Designing a nanobody against a mycobacterial C40 family peptidase

Our target is a C40 family peptidase from Mycobacterium, possibly a single domain of it: YRWGAAGPDAFDCSGLVVWAYAQIGTALPHSSQALARGGQPIARANLEPGDVVVYYRAATHVGLYSGDGMVIHASTPGRPVVEVPIDAAGPYNQARRY

Here is our starting nanobody, numbered sequentially rather than by an antibody scheme: QVQLVQSGGGLVQAGGSLRLSCAASVRNLEDYVSGWYRQAPGKQRELVADIYLNDYPYYADSGKGRFTISRDNAKNTVYLQMNRLKPEDTAVYYCHALNPEYGGPDAWGQGTQVTVSS

Computed backbone of the complex, before any changes:
């Protein structure tokens, strides 16, 4: 199983987060702004795999921290899910733990 | 609207190289995720490579190890260097750019033909 090979039909950004947490029985809102307001705020230095990373001042994009300074995210529907360095997905705003 | 103007491309023999260019109308292309798709006759458009913020590249398996994506922020231009070309690389190549903040539709270039003869 490869995130980038999951196909172009997989997710938008918050949809990936919602899908991932549904796999462990947790229902989250399909909205990057709503994700930015829930859970526990996490300092960037304390990020752990599974934390939701929020980008842009208006919280318009999210991804999942995967460890070692990397984030898994989907840019738009029809594009692959990719793992990139945390600052390559957009300007860092904040992080949330659910 | 962001406009993308492509150049480069053409006919090349197998094993050869080409460099595609895509100049953008915006001053801050470094804030965009941009890159290249291709479409061969009778096939769906497929991703070739993206360049993320901080010049972080992503390559689809078809070009990994042979293609290099780069960006010149002073010129607002993204490049695809294609080496060791194969006939299977024959396609129309389209550059693209995502809006900042991932909102709204992608911008696409006009397309350029790459033909690799055996």
């Amino acid at each position: 199983y490869r995130w980038g090979a999951a196909g172009p039909d997989a997710f938008d950004c918050s949809g990936l987060v919602v899908w991932a947490y549904a796999q462990i029985g947790t229902a989250l809102p399909h909205s990057s702004q709503a994700l930015a307001r829930g859970g526990q705020p996490i300092a960037r230095a304390n990020l752990e795999p599974g934390d939701v990373v929020v980008y842009y001042r208006a919280a318009t994009h999210v991804g999942l921290y995967s460890g070692d300074g990397m984030v898994i995210h989907a840019s738009t529907p029809g594009r692959p899910v990719v793992e990139v360095p945390i600052d390559a997905a957009g300007p860092y705003n904040q992080a949330r733990r659910y | 609207q962001v406009q993308l103007v492509q150049s480069g491309g053409g006919l090349v023999q197998a094993g050869g190289s080409l460099r595609l260019s895509c100049a953008a109308s915006v001053r801050n292309l470094e804030d965009y995720v941009s890159g290249w798709y291709r479409q061969a006759p009778g096939k769906q458009r497929e991703l070739v490579a993206d360049i993320y913020l901080n010049d972080y590249p992503y390559y689809a398996d078809s070009g990994k190890g042979r293609f290099t994506i780069s960006r010149d922020n002073a010129k607002n231009t993204v490049y695809l260097q294609m080496n060791r070309l194969k006939p299977e690389d024959t396609a129309v190549y389209y550059c693209h750019a995502l809006n900042p903040e991932y909102g709204g539709p992608d911008a696409w270039g006009q397309g350029t033909q790459v033909t690799v003869s055996s």

Every structure and change in binding here is a computational prediction, unconfirmed by measurement.

We begin with L98E. The binder's L98, in CDR3, rests against R79 in a target loop. Set against the incumbent, meaning the best design so far, the variant's predicted affinity comes out behind, so we keep the starting sequence. The variant has no reliable placement on the target. Glutamate might seem a natural partner for arginine, but perhaps this spot needs leucine's nonpolar surface.

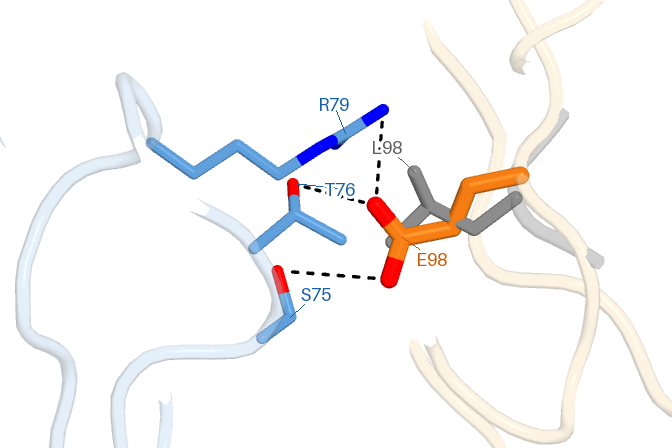
L98E beside target S75, T76 and R79, with the old side chain gray, the new one orange and target residues blue. Throughout, dashed lines are the polar contacts of just the one model drawn; the text counts only contacts that most of the models share.

Now take Y102H, also in CDR3. This tyrosine lies against target Y56, H61, S75 and A89, and hydrogen-bonds to the A89 backbone. The variant is predicted to bind less tightly than the incumbent. Its position is uncertain, but histidine is probably too short to reproduce the tyrosine's bond.

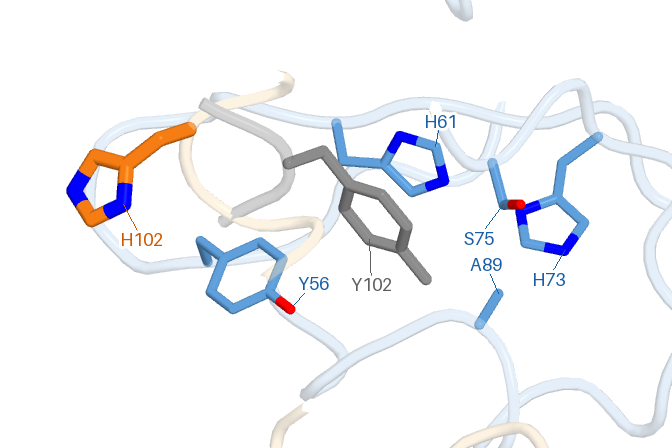
Y102H with target Y56, H61, H73, S75 and A89.

Y102D+D106P changes that same tyrosine along with the binder's D106, which forms a salt bridge with target R79. Here we get a large loss in predicted affinity, and no dependable model of the complex. Losing the ring, losing the charge pair or stiffening CDR3 with proline could each be responsible.

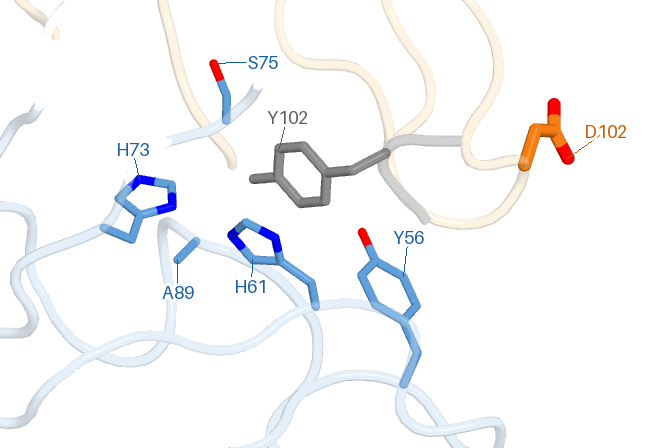
Y102D overlaid on the earlier design's pose, near target Y56, H61, S75 and A89.

Next comes Y52D+L98A+D106M. The binder's Y52, in CDR2, sits on target H73, V82, V84 and A88, while L98 and D106 both meet target R79. Versus the incumbent, this variant is predicted to bind far worse. No clear binding arrangement emerges. Charge on a largely nonpolar patch looks costly, though we cannot separate that from the changes around R79.

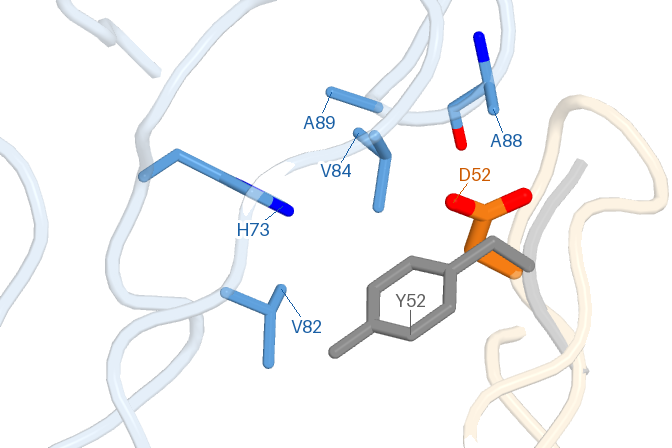
Y52D overlaid on the earlier design's pose, near target H73, V82, V84 and A88.

Y52L replaces only the tyrosine covering that patch. Its predicted affinity comes out far behind the incumbent's, and we cannot say where it sits. Leucine is hydrophobic too, so the patch seems to need something more, perhaps tyrosine's broad, flat shape.

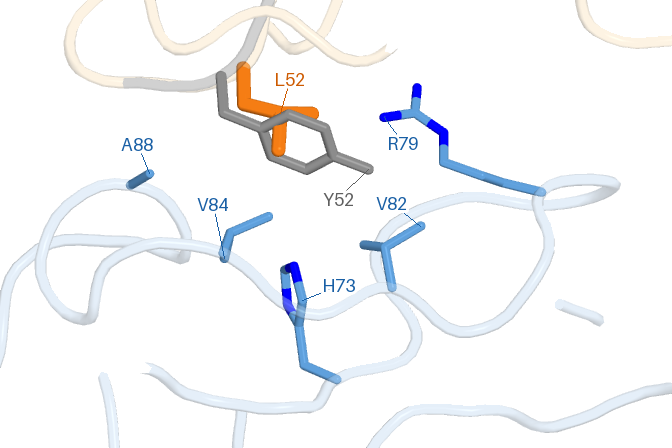
Y52L with target H73, R79, V82, V84 and A88.

In Y58H+H96T, the binder's Y58 in CDR2 starts out against target P80 and V82, and its H96 in CDR3 hydrogen-bonds to target R79. The variant is predicted to bind more tightly, and becomes the incumbent. H58 touches only V82, and T96 keeps the bond to R79. Binder L98, E101 and Y102 lose packing on target R79, T60 and Y56, respectively. These contacts do not explain the gain, and neither substitution can claim it alone.

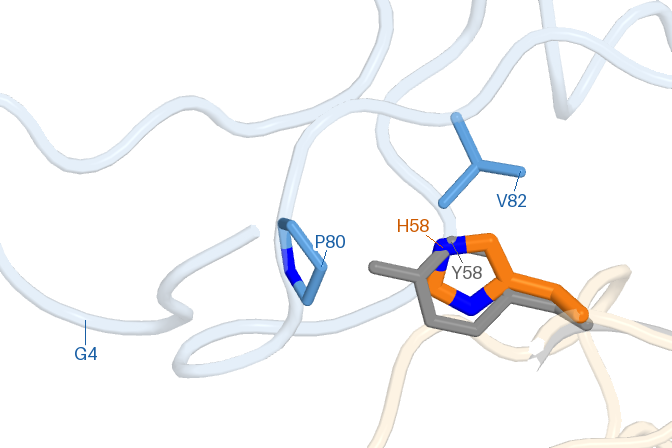
Y58H with target G4, P80 and V82.

Y52N returns us to the binder tyrosine over target H73, V82, V84 and A88. The prediction is a large loss in affinity, with the placement unresolved. Asparagine is small and polar, and presumably leaves that surface poorly covered.

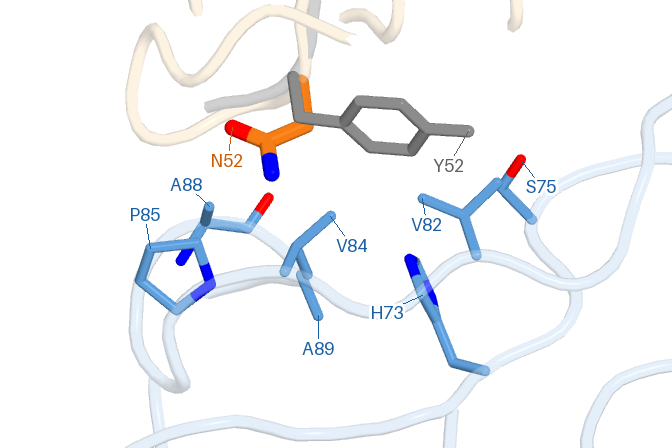
Y52N overlaid on the earlier design's pose, near target H73, V82, V84 and A88.

Next door is L53P. The binder's L53 contacts target A88 and G90, and its backbone hydrogen-bonds to the backbone of A88, in a short helix. Versus the incumbent, the variant is expected to bind far worse. We get no trustworthy structure. Proline has no amide hydrogen and restricts the backbone, which could disturb both the bond and the side-chain fit.

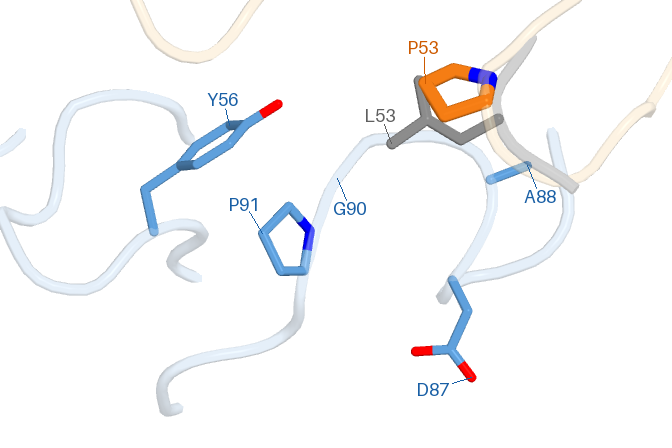
L53P overlaid on the earlier design's pose, near target D87, A88, G90 and P91.

Consider G35D+D50Y. In the incumbent, G35 of CDR1 just grazes target R79, and D50 of CDR2 forms a salt bridge with it. Predicted affinity comes out far behind. The complex is poorly defined, but both replacements are larger and may crowd the arginine.

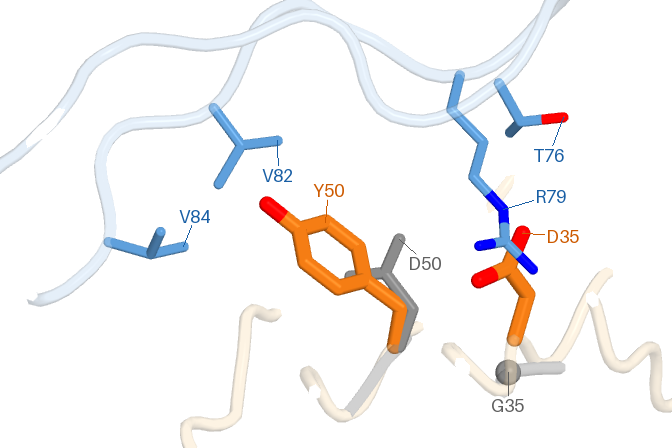
G35D+D50Y overlaid on the earlier design's pose, near target T76, R79, V82 and V84.

L53G removes the binder side chain that lies against target A88 and G90. This variant is predicted to bind far less tightly than the incumbent, and its position is unclear. Glycine can still make backbone hydrogen bonds, so leucine's packing, or its steadying of the loop, probably matters too.

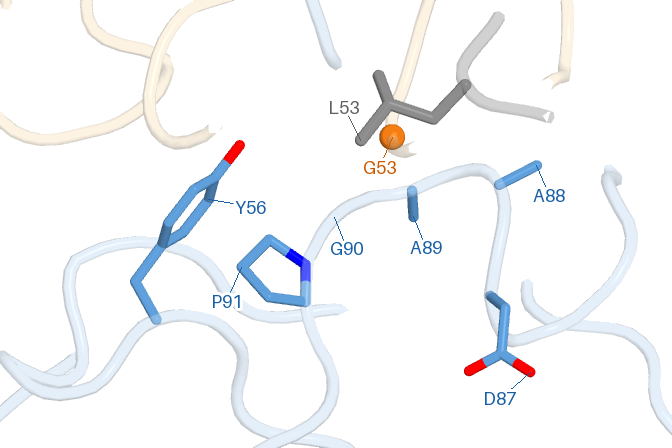
L53G with target D87, A88, G90 and P91.

Now Y56V+N99Q. The binder's own Y56, in CDR2, covers target V84, P85 and A88, while its N99, in CDR3, only brushes the target's Y56. We see a large loss in predicted affinity, with no settled placement. Valine may be too short to span the patch, although N99Q could contribute.

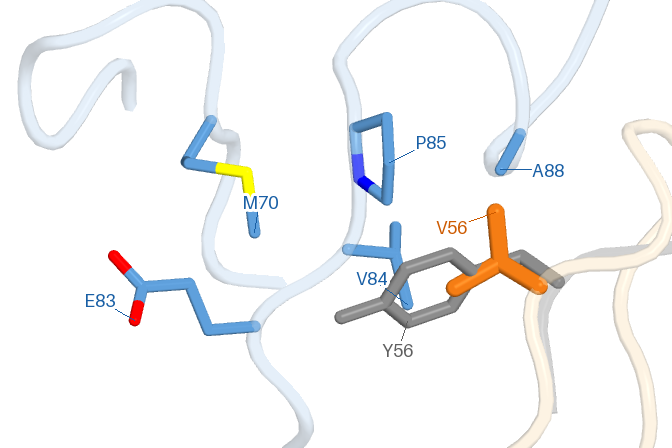
Binder Y56V overlaid on the earlier design's pose, near target V84, P85 and A88.

With N54L+P100L, we change the binder's N54 in CDR2, which hydrogen-bonds to the target's D87 backbone, and P100 in CDR3, which lightly touches target Y56, H61 and A89. The variant is predicted to bind about as well as the incumbent, which stays. L54 trades its bond for packing on D87 and A88, and L100 reaches target Y56, H73, S75 and A89. The new packing may simply offset the lost bond.

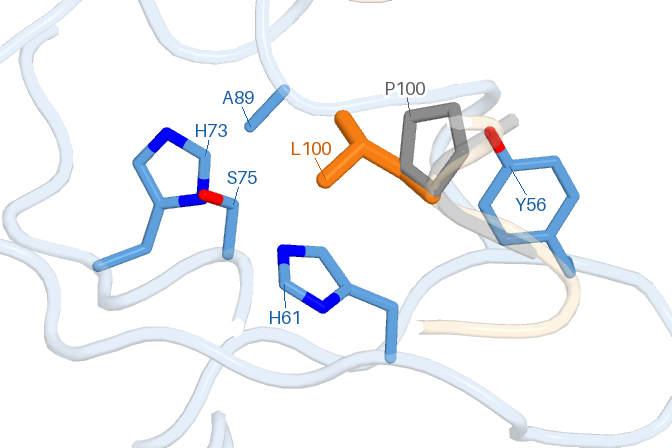
P100L with target Y56, H61, H73, S75 and A89.

S34R+Y56L+T96R alters the binder's S34, at the fringe of target R79; its Y56, on target V84, P85 and A88; and its T96, bonded to R79. Predicted affinity comes out far behind the incumbent's. Without a reliable structure, we can only suspect that the added arginines repel R79, or that leucine stands in poorly for the ring.

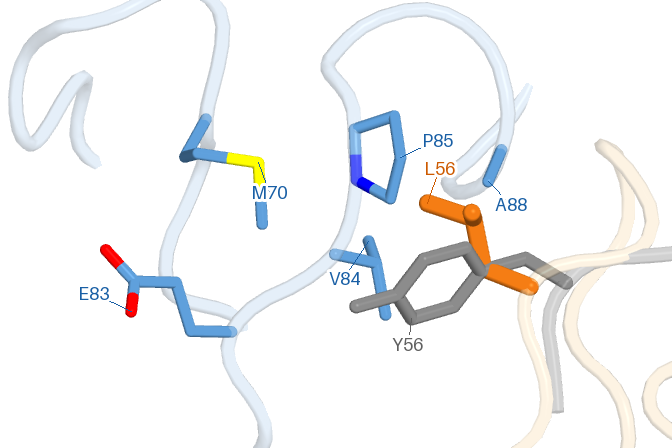
Binder Y56L overlaid on the earlier design's pose, near target V84, P85 and A88.

Then we have D50N+Y56F+G104D. Binder D50 pairs with target R79, binder Y56 covers V84, P85 and A88, and G104 in CDR3 skims target W3 and T76. The variant is predicted to bind less tightly than the incumbent. F56 keeps the tyrosine's partners, N50 hydrogen-bonds to R79, and D104 only grazes T76. The lost salt bridge, the missing hydroxyl or the new charge could each be the cost.

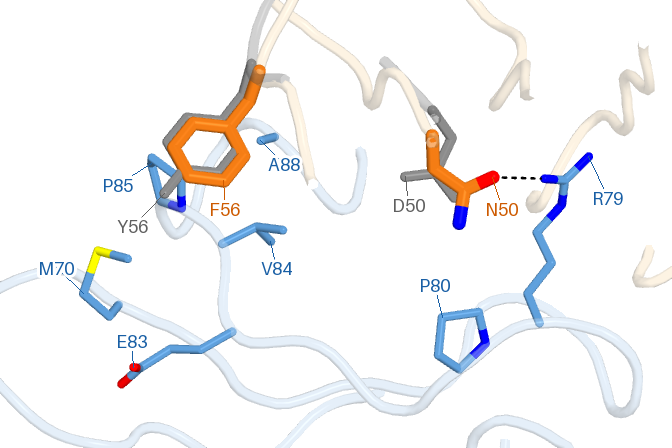
Binder D50N and Y56F with target R79, V84, P85 and A88.

L53I+T96G changes the binder leucine that holds target A88 and G90, and the threonine bonded to target R79. The result is a large loss in predicted affinity, with the arrangement uncertain. Isoleucine branches closer to the backbone and may fit badly, while glycine gives up the threonine's hydroxyl.

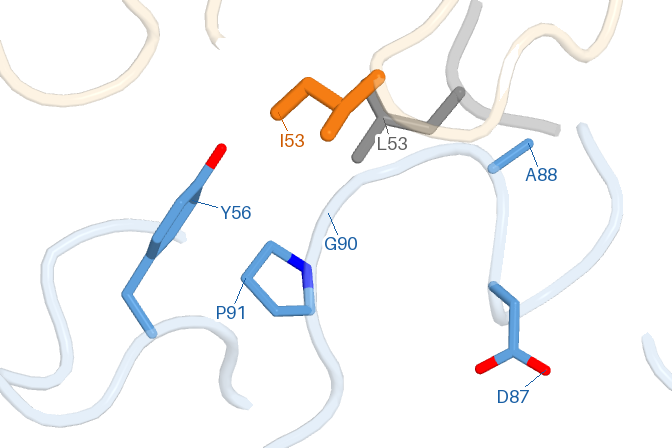
L53I overlaid on the earlier design's pose, near target D87, A88, G90 and P91.

Take Y52F+E101A. Binder Y52 sits on target H73, V82, V84 and A88; E101, in CDR3, leans on target Y56 and makes a backbone hydrogen bond to T60. Versus the incumbent, the variant is predicted to bind far worse, and it cannot be placed reliably. The tyrosine's hydroxyl may matter, but so may the glutamate's side chain.

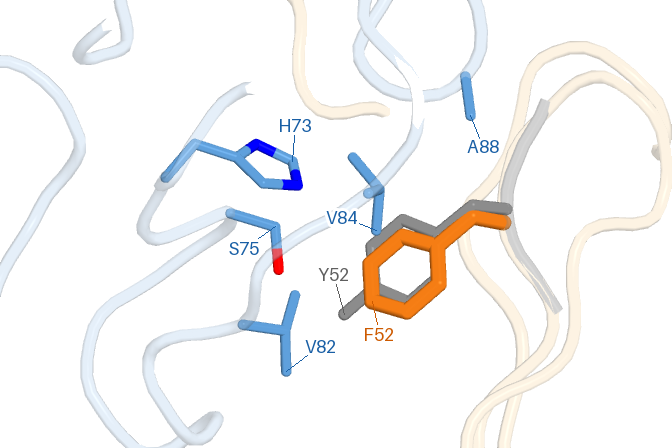
Y52F with target H73, S75, V82, V84 and A88.

Now P100L by itself, replacing the binder proline that skims target Y56, H61 and A89. Its predicted affinity comes out ahead, making it the incumbent. L100 settles against target Y56, S75 and A89, although the binder's Y56 loses touch with A88. Leucine probably fills space that proline left open, which suggests that N54L cancelled this benefit earlier.

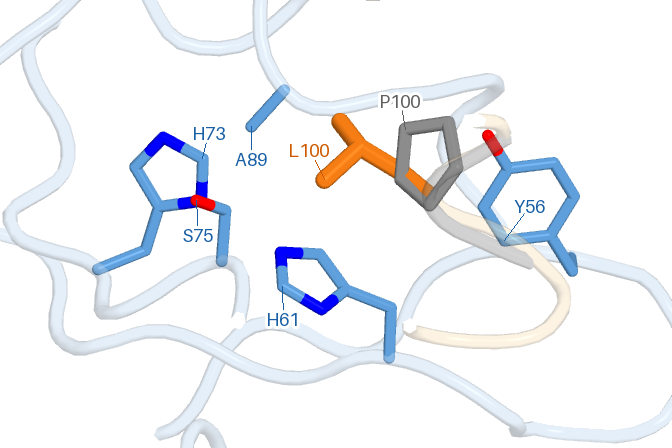
P100L with target Y56, H61, H73, S75 and A89.

V33Y takes us to CDR1, where the binder's valine rests on target R79. The variant is predicted to bind more tightly than the incumbent, and replaces it. Y33 lies against target H73, S75 and A89, and hydrogen-bonds to H61 and the A89 backbone. Elsewhere, binder H58 gains target P80 and L100 gains a backbone bond to T60, while binder N54, L98 and L100 lose contacts with D87, S75 and A89, respectively. The likely benefit is a ring that fills a recess and carries a hydroxyl to polar partners.

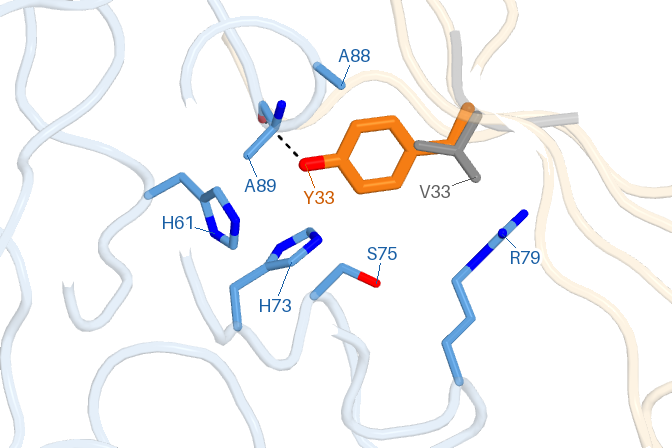
V33Y with target H61, H73, S75, R79 and A89.

In D50Q+G104M+D106S, both binder aspartates start in salt bridges with target R79, and G104 has no stable contact. The prediction is a gain in affinity, so this becomes the incumbent. Q50 and S106 each hydrogen-bond to R79, and M104 finds no steady partner. Neutral partners evidently can serve this arginine, but the contacts do not explain the gain or tell us which substitution supplies it.

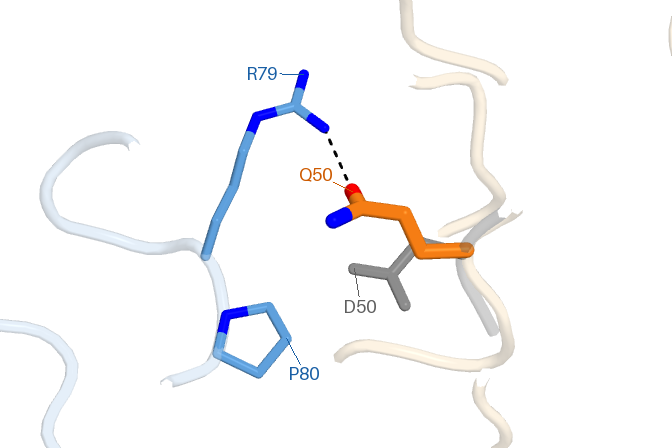
D50Q with target R79 and P80.

That is our best design overall. It carries V33Y+D50Q+Y58H+H96T+P100L+G104M+D106S, has a confidently modelled interface, and is predicted to bind far better than the start: QVQLVQSGGGLVQAGGSLRLSCAASVRNLEDYYSGWYRQAPGKQRELVAQIYLNDYPHYADSGKGRFTISRDNAKNTVYLQMNRLKPEDTAVYYCTALNLEYGMPSAWGQGTQVTVSS

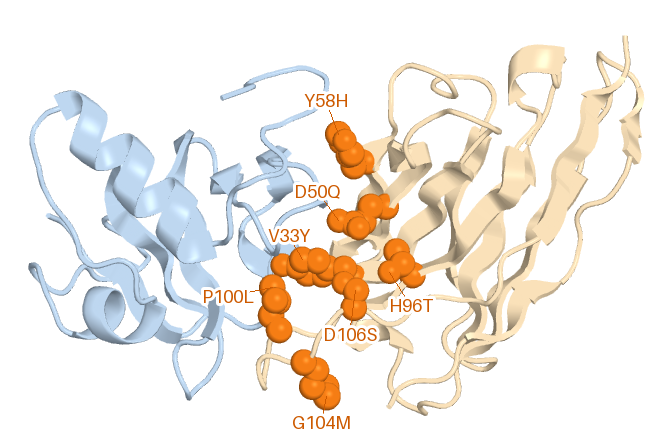
The whole final complex, with the target pale blue, the binder pale orange and side chains that differ from the start as orange spheres.

So what does this target want? The predictions favor keeping the CDR2 residues that cover its largely nonpolar surface: Y52 over target H73, V82, V84 and A88, and L53 bonded to A88 backbone to backbone. Every variant changing either fares far worse. An aromatic ring also seems preferable at binder position 56, over target V84 and P85, though that position never changes alone.

Around target Y56, H61, S75 and A89, the predictions favor leucine at binder position 100 and tyrosine at 33, each supported by a single substitution. Binder Y33 makes many of the contacts that Y102 makes at the start, while L100 and E101 hold target T60 through backbone bonds.

At target R79, they favor hydrogen-bonding partners, here binder Q50, T96 and S106, with nonpolar L98 alongside. Salt bridges appear optional, and adding an acid at binder position 98 is disfavored. Binder H58 and framework L47 cover the neighboring P80, and framework Y37 bonds to the G78 backbone. Above all, the predictions argue against shrinking the CDR2 anchors or putting proline at 53 and, more tentatively, against crowding R79 with bulky or positively charged side chains.